User: The target is a bacterial PIN domain-containing protein: MKSVYLIDSVILIDHLNGIKEATDWLLKNSERSVISVISRAEILAGIDQIDLKSTRLFLNTFQCYSIDEKIADKAAELRKKFRWKLPDAFQAAFAELNKISLVTRNTKDFRPEKHAFVFIPYTL
The starting nanobody, numbered sequentially, is: QVQLQESGGGLVQAGGSLRLSCAASGNTDSIVLMGWYRQAPGKEREFVAGILIFVITYADSVKGRFTISRDNAKNTVYLQMNSLKPEDTAVYYCAALSAETRRRYWGQGTQVTVSS

Predicted complex (target, then binder):
Amino acid sequence: MKSVYLIDSVILIDHLNGIKEATDWLLKNSERSVISVISRAEILAGIDQIDLKSTRLFLNTFQCYSIDEKIADKAAELRKKFRWKLPDAFQAAFAELNKISLVTRNTKDFRPEKHAFVFIPYTL
Amino acid sequence: QVQLQESGGGLVQAGGSLRLSCAASGNTDSIVLMGWYRQAPGKEREFVAGILIFVITYADSVKGRFTISRDNAKNTVYLQMNSLKPEDTAVYYCAALSAETRRRYWGQGTQVTVSS
Repeated sequence: MKSVYLIDSVILIDHLNGIKEATDWLLKNSERSVISVISRAEILAGIDQIDLKSTRLFLNTFQCYSIDEKIADKAAELRKKFRWKLPDAFQAAFAELNKISLVTRNTKDFRPEKHAFVFIPYTL
Repeated sequence: QVQLQESGGGLVQAGGSLRLSCAASGNTDSIVLMGWYRQAPGKEREFVAGILIFVITYADSVKGRFTISRDNAKNTVYLQMNSLKPEDTAVYYCAALSAETRRRYWGQGTQVTVSS
């Protein structure tokens, strides 16, 4: 099955914090979803040591996109054009170059009426 | 690579209780989800309850009546079903998701029948 979703860090954080909407979304959609090394790093950096092993196992259930020069060049272009922070620019670059949706709650930077790749899975 | 064996199903009167068990064997160290789904005649399989990493979640229809728990030493997950209703009648399937294979594994199912 082809992946159609790139999961942004905020959705994973919501799940780990026990937000039901995030857990429900992940249970339904995880087989069609990937993450990136950006989200992997952000999640692992923010988790307590006692939860590190189980969180790493959780992240391992997703295919994880790596940064290469093509992604880096696209992220630079998007950051320059939209003035997104570099991590957000990388997430957008992954979504655009792989022709998949970025699943996020970050509507401050990622407004679906302006950017076709944005998907908002739930409102809290 | 992961094998699941359910037990504990049966016939019970409405308002009664049952406890389902699911023992996992094989390569169990990489299991990130263990939980329960159910399928009533003529309906699609639906999620009931699960432990995804350290987060427990329930379908709305069973919240407050069903409790999921896990015994890590036995690689076994339990579903305590209280206040059972005829609508809970279904085949209940244990499921496990492996981080190693990235595959979901299913048990053979156990029938739960709730009579009025």

Reply: Nothing here has been measured; all structures and effects on binding are computed predictions.

User: Round 1 makes the binder edit Phe54Trp, in CDR2. What happens?

Reply: The design is predicted to bind much more tightly and becomes the running best. Phe54 rested against target Leu16 and Asp51. Tryptophan keeps both, reaches target Ile47 and Ser54, and hydrogen-bonds to the Leu16 backbone. Its larger ring and its NH donor, which phenylalanine lacks, probably explain the gain.

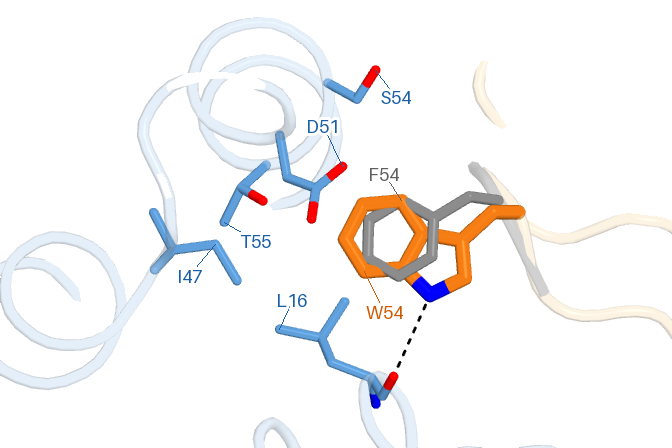
Phe54Trp near target Leu16, Ile47, Asp51 and Ser54, with the old side chain gray, the new one orange and target residues blue. Throughout, dashed lines are the polar contacts of just the one model drawn; the discussion ignores those that don't recur across predictions.

User: Round 2 tries Ala99Ser + Arg102Trp, both in CDR3.

Reply: This is predicted to bind far worse, so the running best stays. Ala99 lay against target Leu57, Asn60 and Thr61. Arg102 hydrogen-bonded to the backbone of target Asn60 and Phe62 and touched Thr61 through Gln63. The edited binder cannot be placed reliably, and either the added hydroxyl or the bulky ring could be responsible.

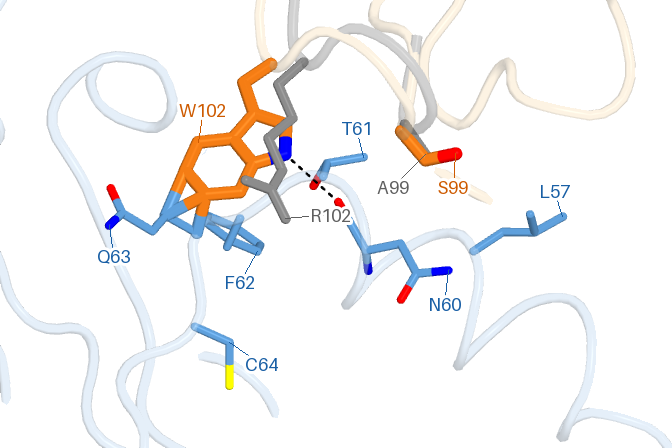
Ala99Ser + Arg102Trp beside target Leu57, Asn60, Thr61, Phe62 and Gln63.

User: What about round 3, Tyr58His in CDR2 + Arg104Tyr in CDR3?

Reply: The pair is predicted to bind better, and both edits are carried forward. His58 keeps the hydrogen bond to target Lys20, which uses the binder's backbone. Arg104 had a salt bridge with target Glu31 and a hydrogen bond to the Leu27 backbone, whereas Tyr104 simply leans on Glu31. Binder Trp54 also loses touch with target Ser54. These contacts don't explain the gain, and neither edit can be credited alone.

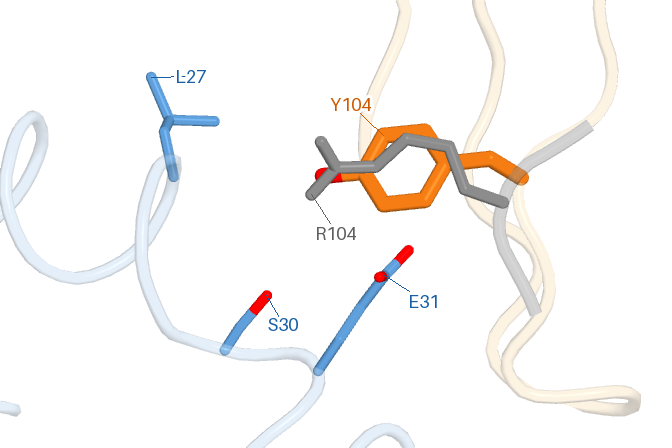
Arg104Tyr beside target Leu27, Ser30 and Glu31.

User: Round 4 is Arg102Gln + Tyr104Leu, in CDR3.

Reply: It is predicted to bind much more weakly and is dropped. The edits remove the arginine that bonded to the backbone of target Asn60 and Phe62, along with the ring that lay on target Glu31. No dependable binding arrangement emerges, so it is unclear which loss matters.

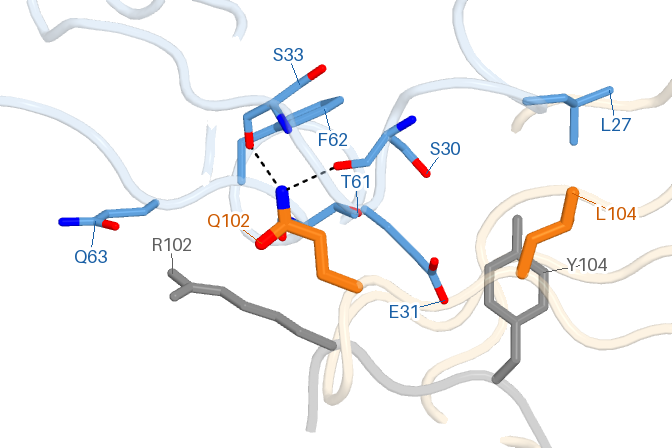
Arg102Gln + Tyr104Leu near target Leu27, Glu31, Thr61 and Phe62.

User: And round 5, Ser30Arg in CDR1 + Tyr104Lys?

Reply: This design is predicted to bind much worse than the running best, which stands. Ser30 had no stable contact, and Arg30 only grazes target Leu57. Lys104 trades tyrosine's packing for a salt bridge with target Glu31. In CDR2, Trp54 regains target Ser54 while Ile53 loses target Leu16. The cause isn't isolated, but pairing charges with Glu31 does not guarantee a better prediction.

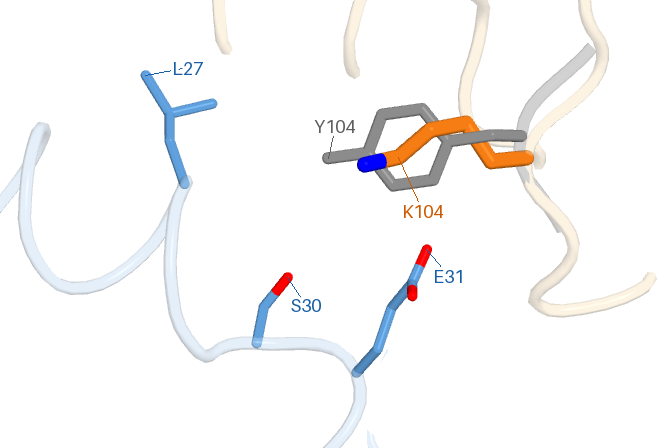
Tyr104Lys beside target Leu27, Ser30 and Glu31.

User: Round 6 changes CDR2 with Trp54Arg.

Reply: Arginine here is predicted to bind far more weakly, so tryptophan stays. Trp54 sat against target Leu16 and Asp51 and bonded to the Leu16 backbone; with arginine, the binder's position becomes uncertain. Arginine can donate hydrogen bonds and might have paired with Asp51, but it seems a poor substitute for a broad hydrophobic ring.

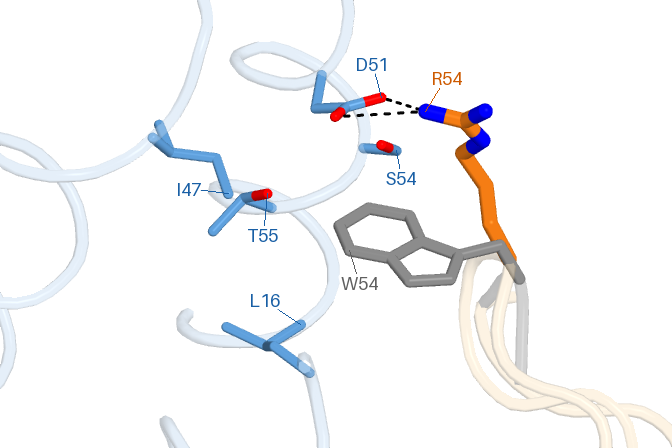
Trp54Arg near target Leu16, Ile47, Asp51 and Ser54.

User: How does Ala99Tyr, in CDR3, fare in round 7?

Reply: It is predicted to bind far worse and isn't kept. Alanine's methyl group touched target Leu57, and the tyrosine version yields no trustworthy complex. The ring may be too large for this spot, or its hydroxyl unwelcome beside leucine.

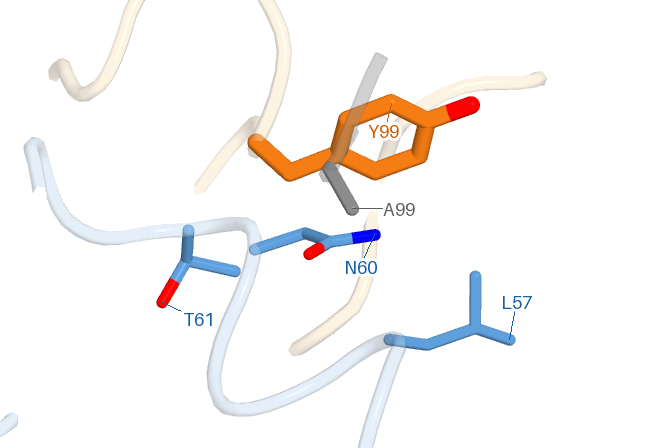
Ala99Tyr beside target Leu57, Asn60 and Thr61.

User: Round 8 is Val55His, in CDR2.

Reply: The binder is predicted to bind much more weakly, leaving the running best in place. Val55 nestled against target His15. With histidine there is no settled fit to inspect, though a larger, more polar side chain plausibly suits that contact poorly.

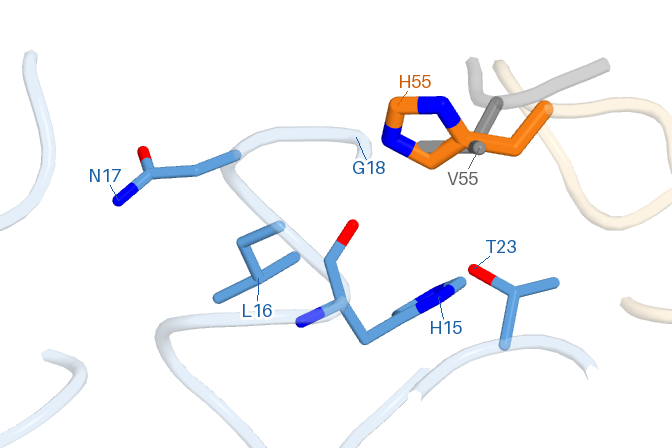
Val55His among target His15, Leu16, Gly18 and Thr23.

User: Round 9 tries Val55Ala at the same position.

Reply: Alanine is also predicted to bind far worse, and valine remains. The edit trims away the branches of the side chain that met target His15, and the complex again cannot be modelled with confidence. Taken with histidine, this suggests that the site needs something close to valine's size and nonpolar shape.

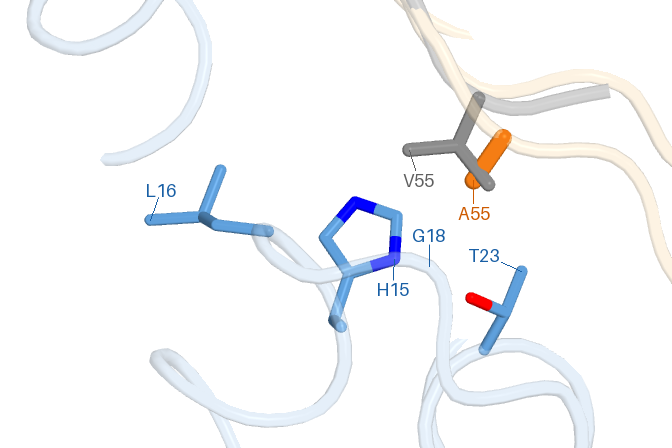
Val55Ala near target His15, Leu16, Gly18 and Thr23.

User: What does Asp29Lys, in CDR1, do in round 10?

Reply: It is predicted to bind about as well as the running best, which is retained. Aspartate and lysine both merely brush target Leu57. Reversing the charge probably matters little because the residue lies at the fringe of the interface.

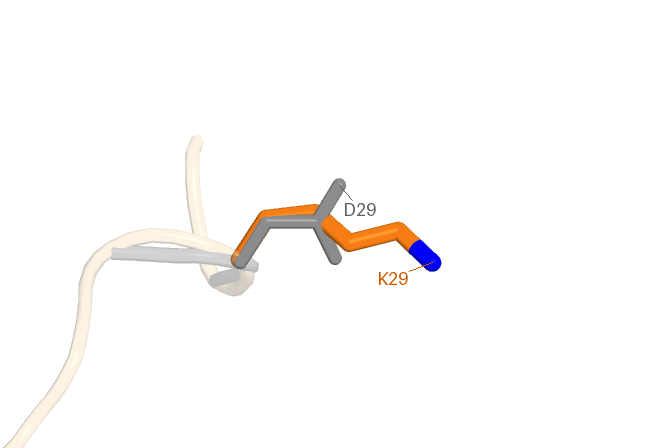
Asp29Lys, with no target residue close enough to be drawn.

User: And Asp29Phe in round 11?

Reply: Predicted binding is essentially unchanged, and Asp29 stays. Phenylalanine skims target Leu57 just as aspartate did, while binder Trp54 picks up target Ser54. A hydrophobic ring seems to offer little when there is so little surface within reach.

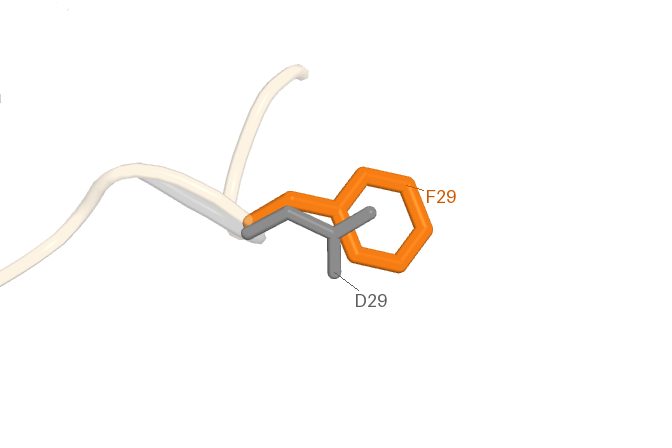
Asp29Phe, with no target residue near enough to appear.

User: Round 12 combines Leu52Trp + Thr57His, both in CDR2.

Reply: This is predicted to bind more tightly and becomes the running best. Leu52 touched target His15 and Phe58, and Trp52 extends that to Leu26 and Leu27. Thr57 hydrogen-bonded to target Lys20 and Asp24; His57 keeps the Asp24 bond and the contact with Thr23, but now rests against Lys20. Binder Val55 gains target Leu16, while binder Leu33 loses Leu27. Fuller coverage of the hydrophobic patch is a plausible reason, though the edits aren't tested separately.

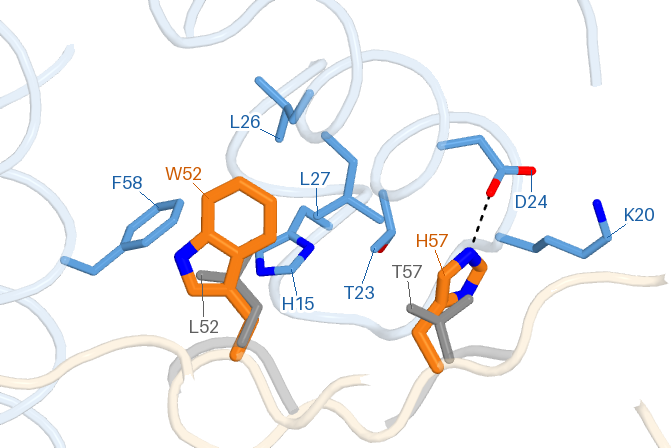
Leu52Trp + Thr57His among target His15, Lys20, Thr23, Asp24, Leu26, Leu27 and Phe58.

User: Round 13 is Trp54Phe + Val55His, in the same loop.

Reply: The combination is predicted to bind much worse and is set aside. Phe54 still touches target Leu16 but loses the backbone bond and Asp51, meeting Ser54, Thr55 and Phe58 instead. His55 gives up valine's packing against target His15 and Leu16, bonds to the His15 backbone and touches Gly18 and Thr23. Neighbors shift too: binder Trp52 loses target Leu26, and binder Ile53 loses Leu16 and Phe58. Rounds 1 and 8 suggest that both edits contribute.

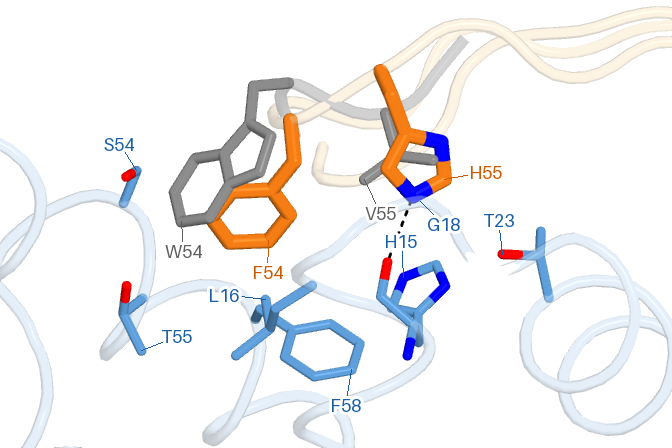
Trp54Phe + Val55His near target His15, Leu16, Gly18, Thr23, Ser54, Thr55 and Phe58.

User: Round 14 makes Arg102Val, in CDR3.

Reply: It is predicted to bind about the same, so the running best keeps arginine. Valine still touches target Thr61 but cannot make the hydrogen bonds to the Asn60 and Phe62 backbone, and binder Tyr104 slips off target Glu31. Those bonds therefore look dispensable here. Losing them is unlikely to be the whole explanation for rounds 2 and 4.

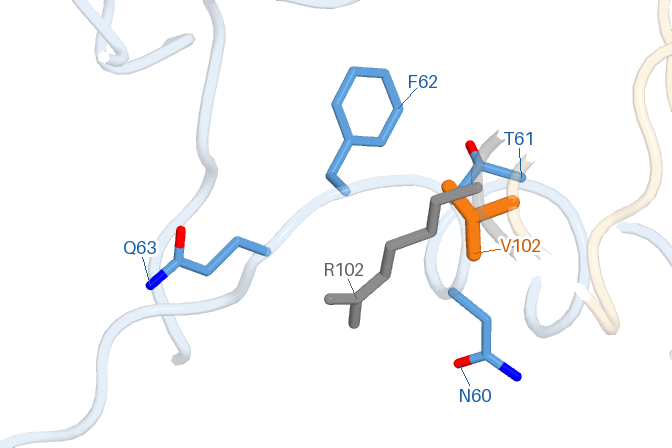
Arg102Val beside target Asn60, Thr61, Phe62 and Gln63.

User: What about round 15, Asp29Asn in CDR1 + Tyr104Glu in CDR3?

Reply: That design is predicted to bind far more weakly and is discarded. Asn29, like aspartate, hardly reaches target Leu57. Glu104 loses tyrosine's contact with target Glu31 and finds no lasting partner, while binder Ile53 swaps target Leu16 for Ser54. Since position 29 tolerated other edits, Glu104 is the likelier cause, perhaps through repulsion from Glu31, but it isn't tested alone.

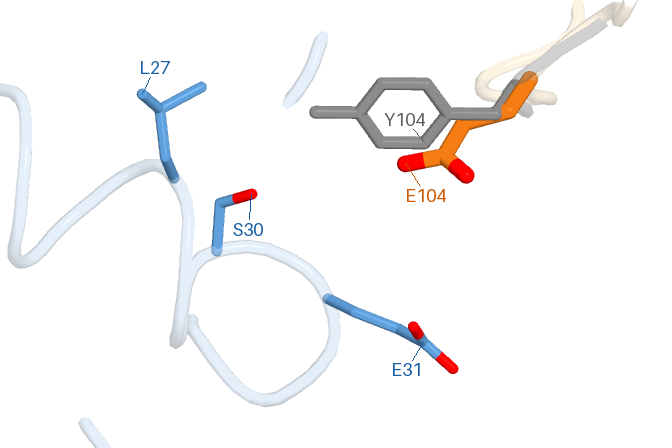
Tyr104Glu beside target Leu27, Ser30 and Glu31.

User: Round 16 is Trp52His + His57Gln, in CDR2.

Reply: The result is predicted to bind far worse, and neither edit is kept. His52 still meets target His15 and Phe58, even hydrogen-bonding to His15, but no longer reaches Leu26 or Leu27. Gln57 retains target Thr23 and the Asp24 bond but loses Lys20. The new hydrogen bond apparently cannot make up for the lost packing, though the blame can't be divided between the edits.

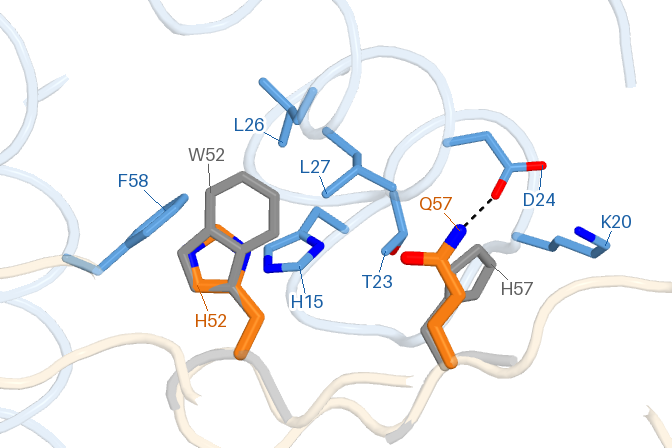
Trp52His + His57Gln among target His15, Lys20, Thr23, Asp24, Leu26, Leu27 and Phe58.

User: Which design is best overall?

Reply: The round 12 design, carrying Leu52Trp + Phe54Trp + Thr57His + Tyr58His + Arg104Tyr. It is predicted to bind much more tightly than the start, with a confidently modelled interface.

Its sequence is: QVQLQESGGGLVQAGGSLRLSCAASGNTDSIVLMGWYRQAPGKEREFVAGIWIWVIHHADSVKGRFTISRDNAKNTVYLQMNSLKPEDTAVYYCAALSAETRRYYWGQGTQVTVSS

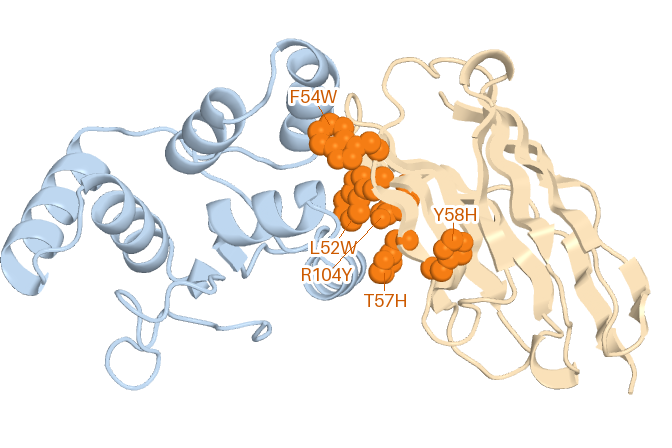
The whole final complex, with the target pale blue, the binder pale orange and side chains that differ from the start as orange spheres.

User: What does this target want from a binder?

Reply: The predictions favor a largely hydrophobic CDR2 laid across the target's helices. The clearest preference is tryptophan at binder position 54, covering target Leu16 and Asp51 and bonding to the Leu16 backbone. Next to it, they favor compact, branched Val55 against target His15 and Leu16, with Ile53 on Leu16 and Phe58. Trp52 and His57 are favored as a pair, the first spanning target His15, Leu26, Leu27 and Phe58, the second meeting Lys20, Thr23 and Asp24.

In CDR3, the predictions favor small Ala99 against target Leu57 and a tyrosine at 104 on target Glu31, although position 104 was only ever edited alongside another. Position 102 accepts arginine or valine against target Thr61, and position 29 in CDR1 tolerates either charge or a ring. Binder Val32, Phe47 and Leu97 add nonpolar contacts, and Asp60 forms a salt bridge with target Lys20, but these are untested.

The edits to avoid, by these predictions, are arginine or a return to phenylalanine at 54, histidine or alanine at 55, tyrosine at 99, and probably an acid at 104. Trading close packing for a new salt bridge or hydrogen bond also deserves caution.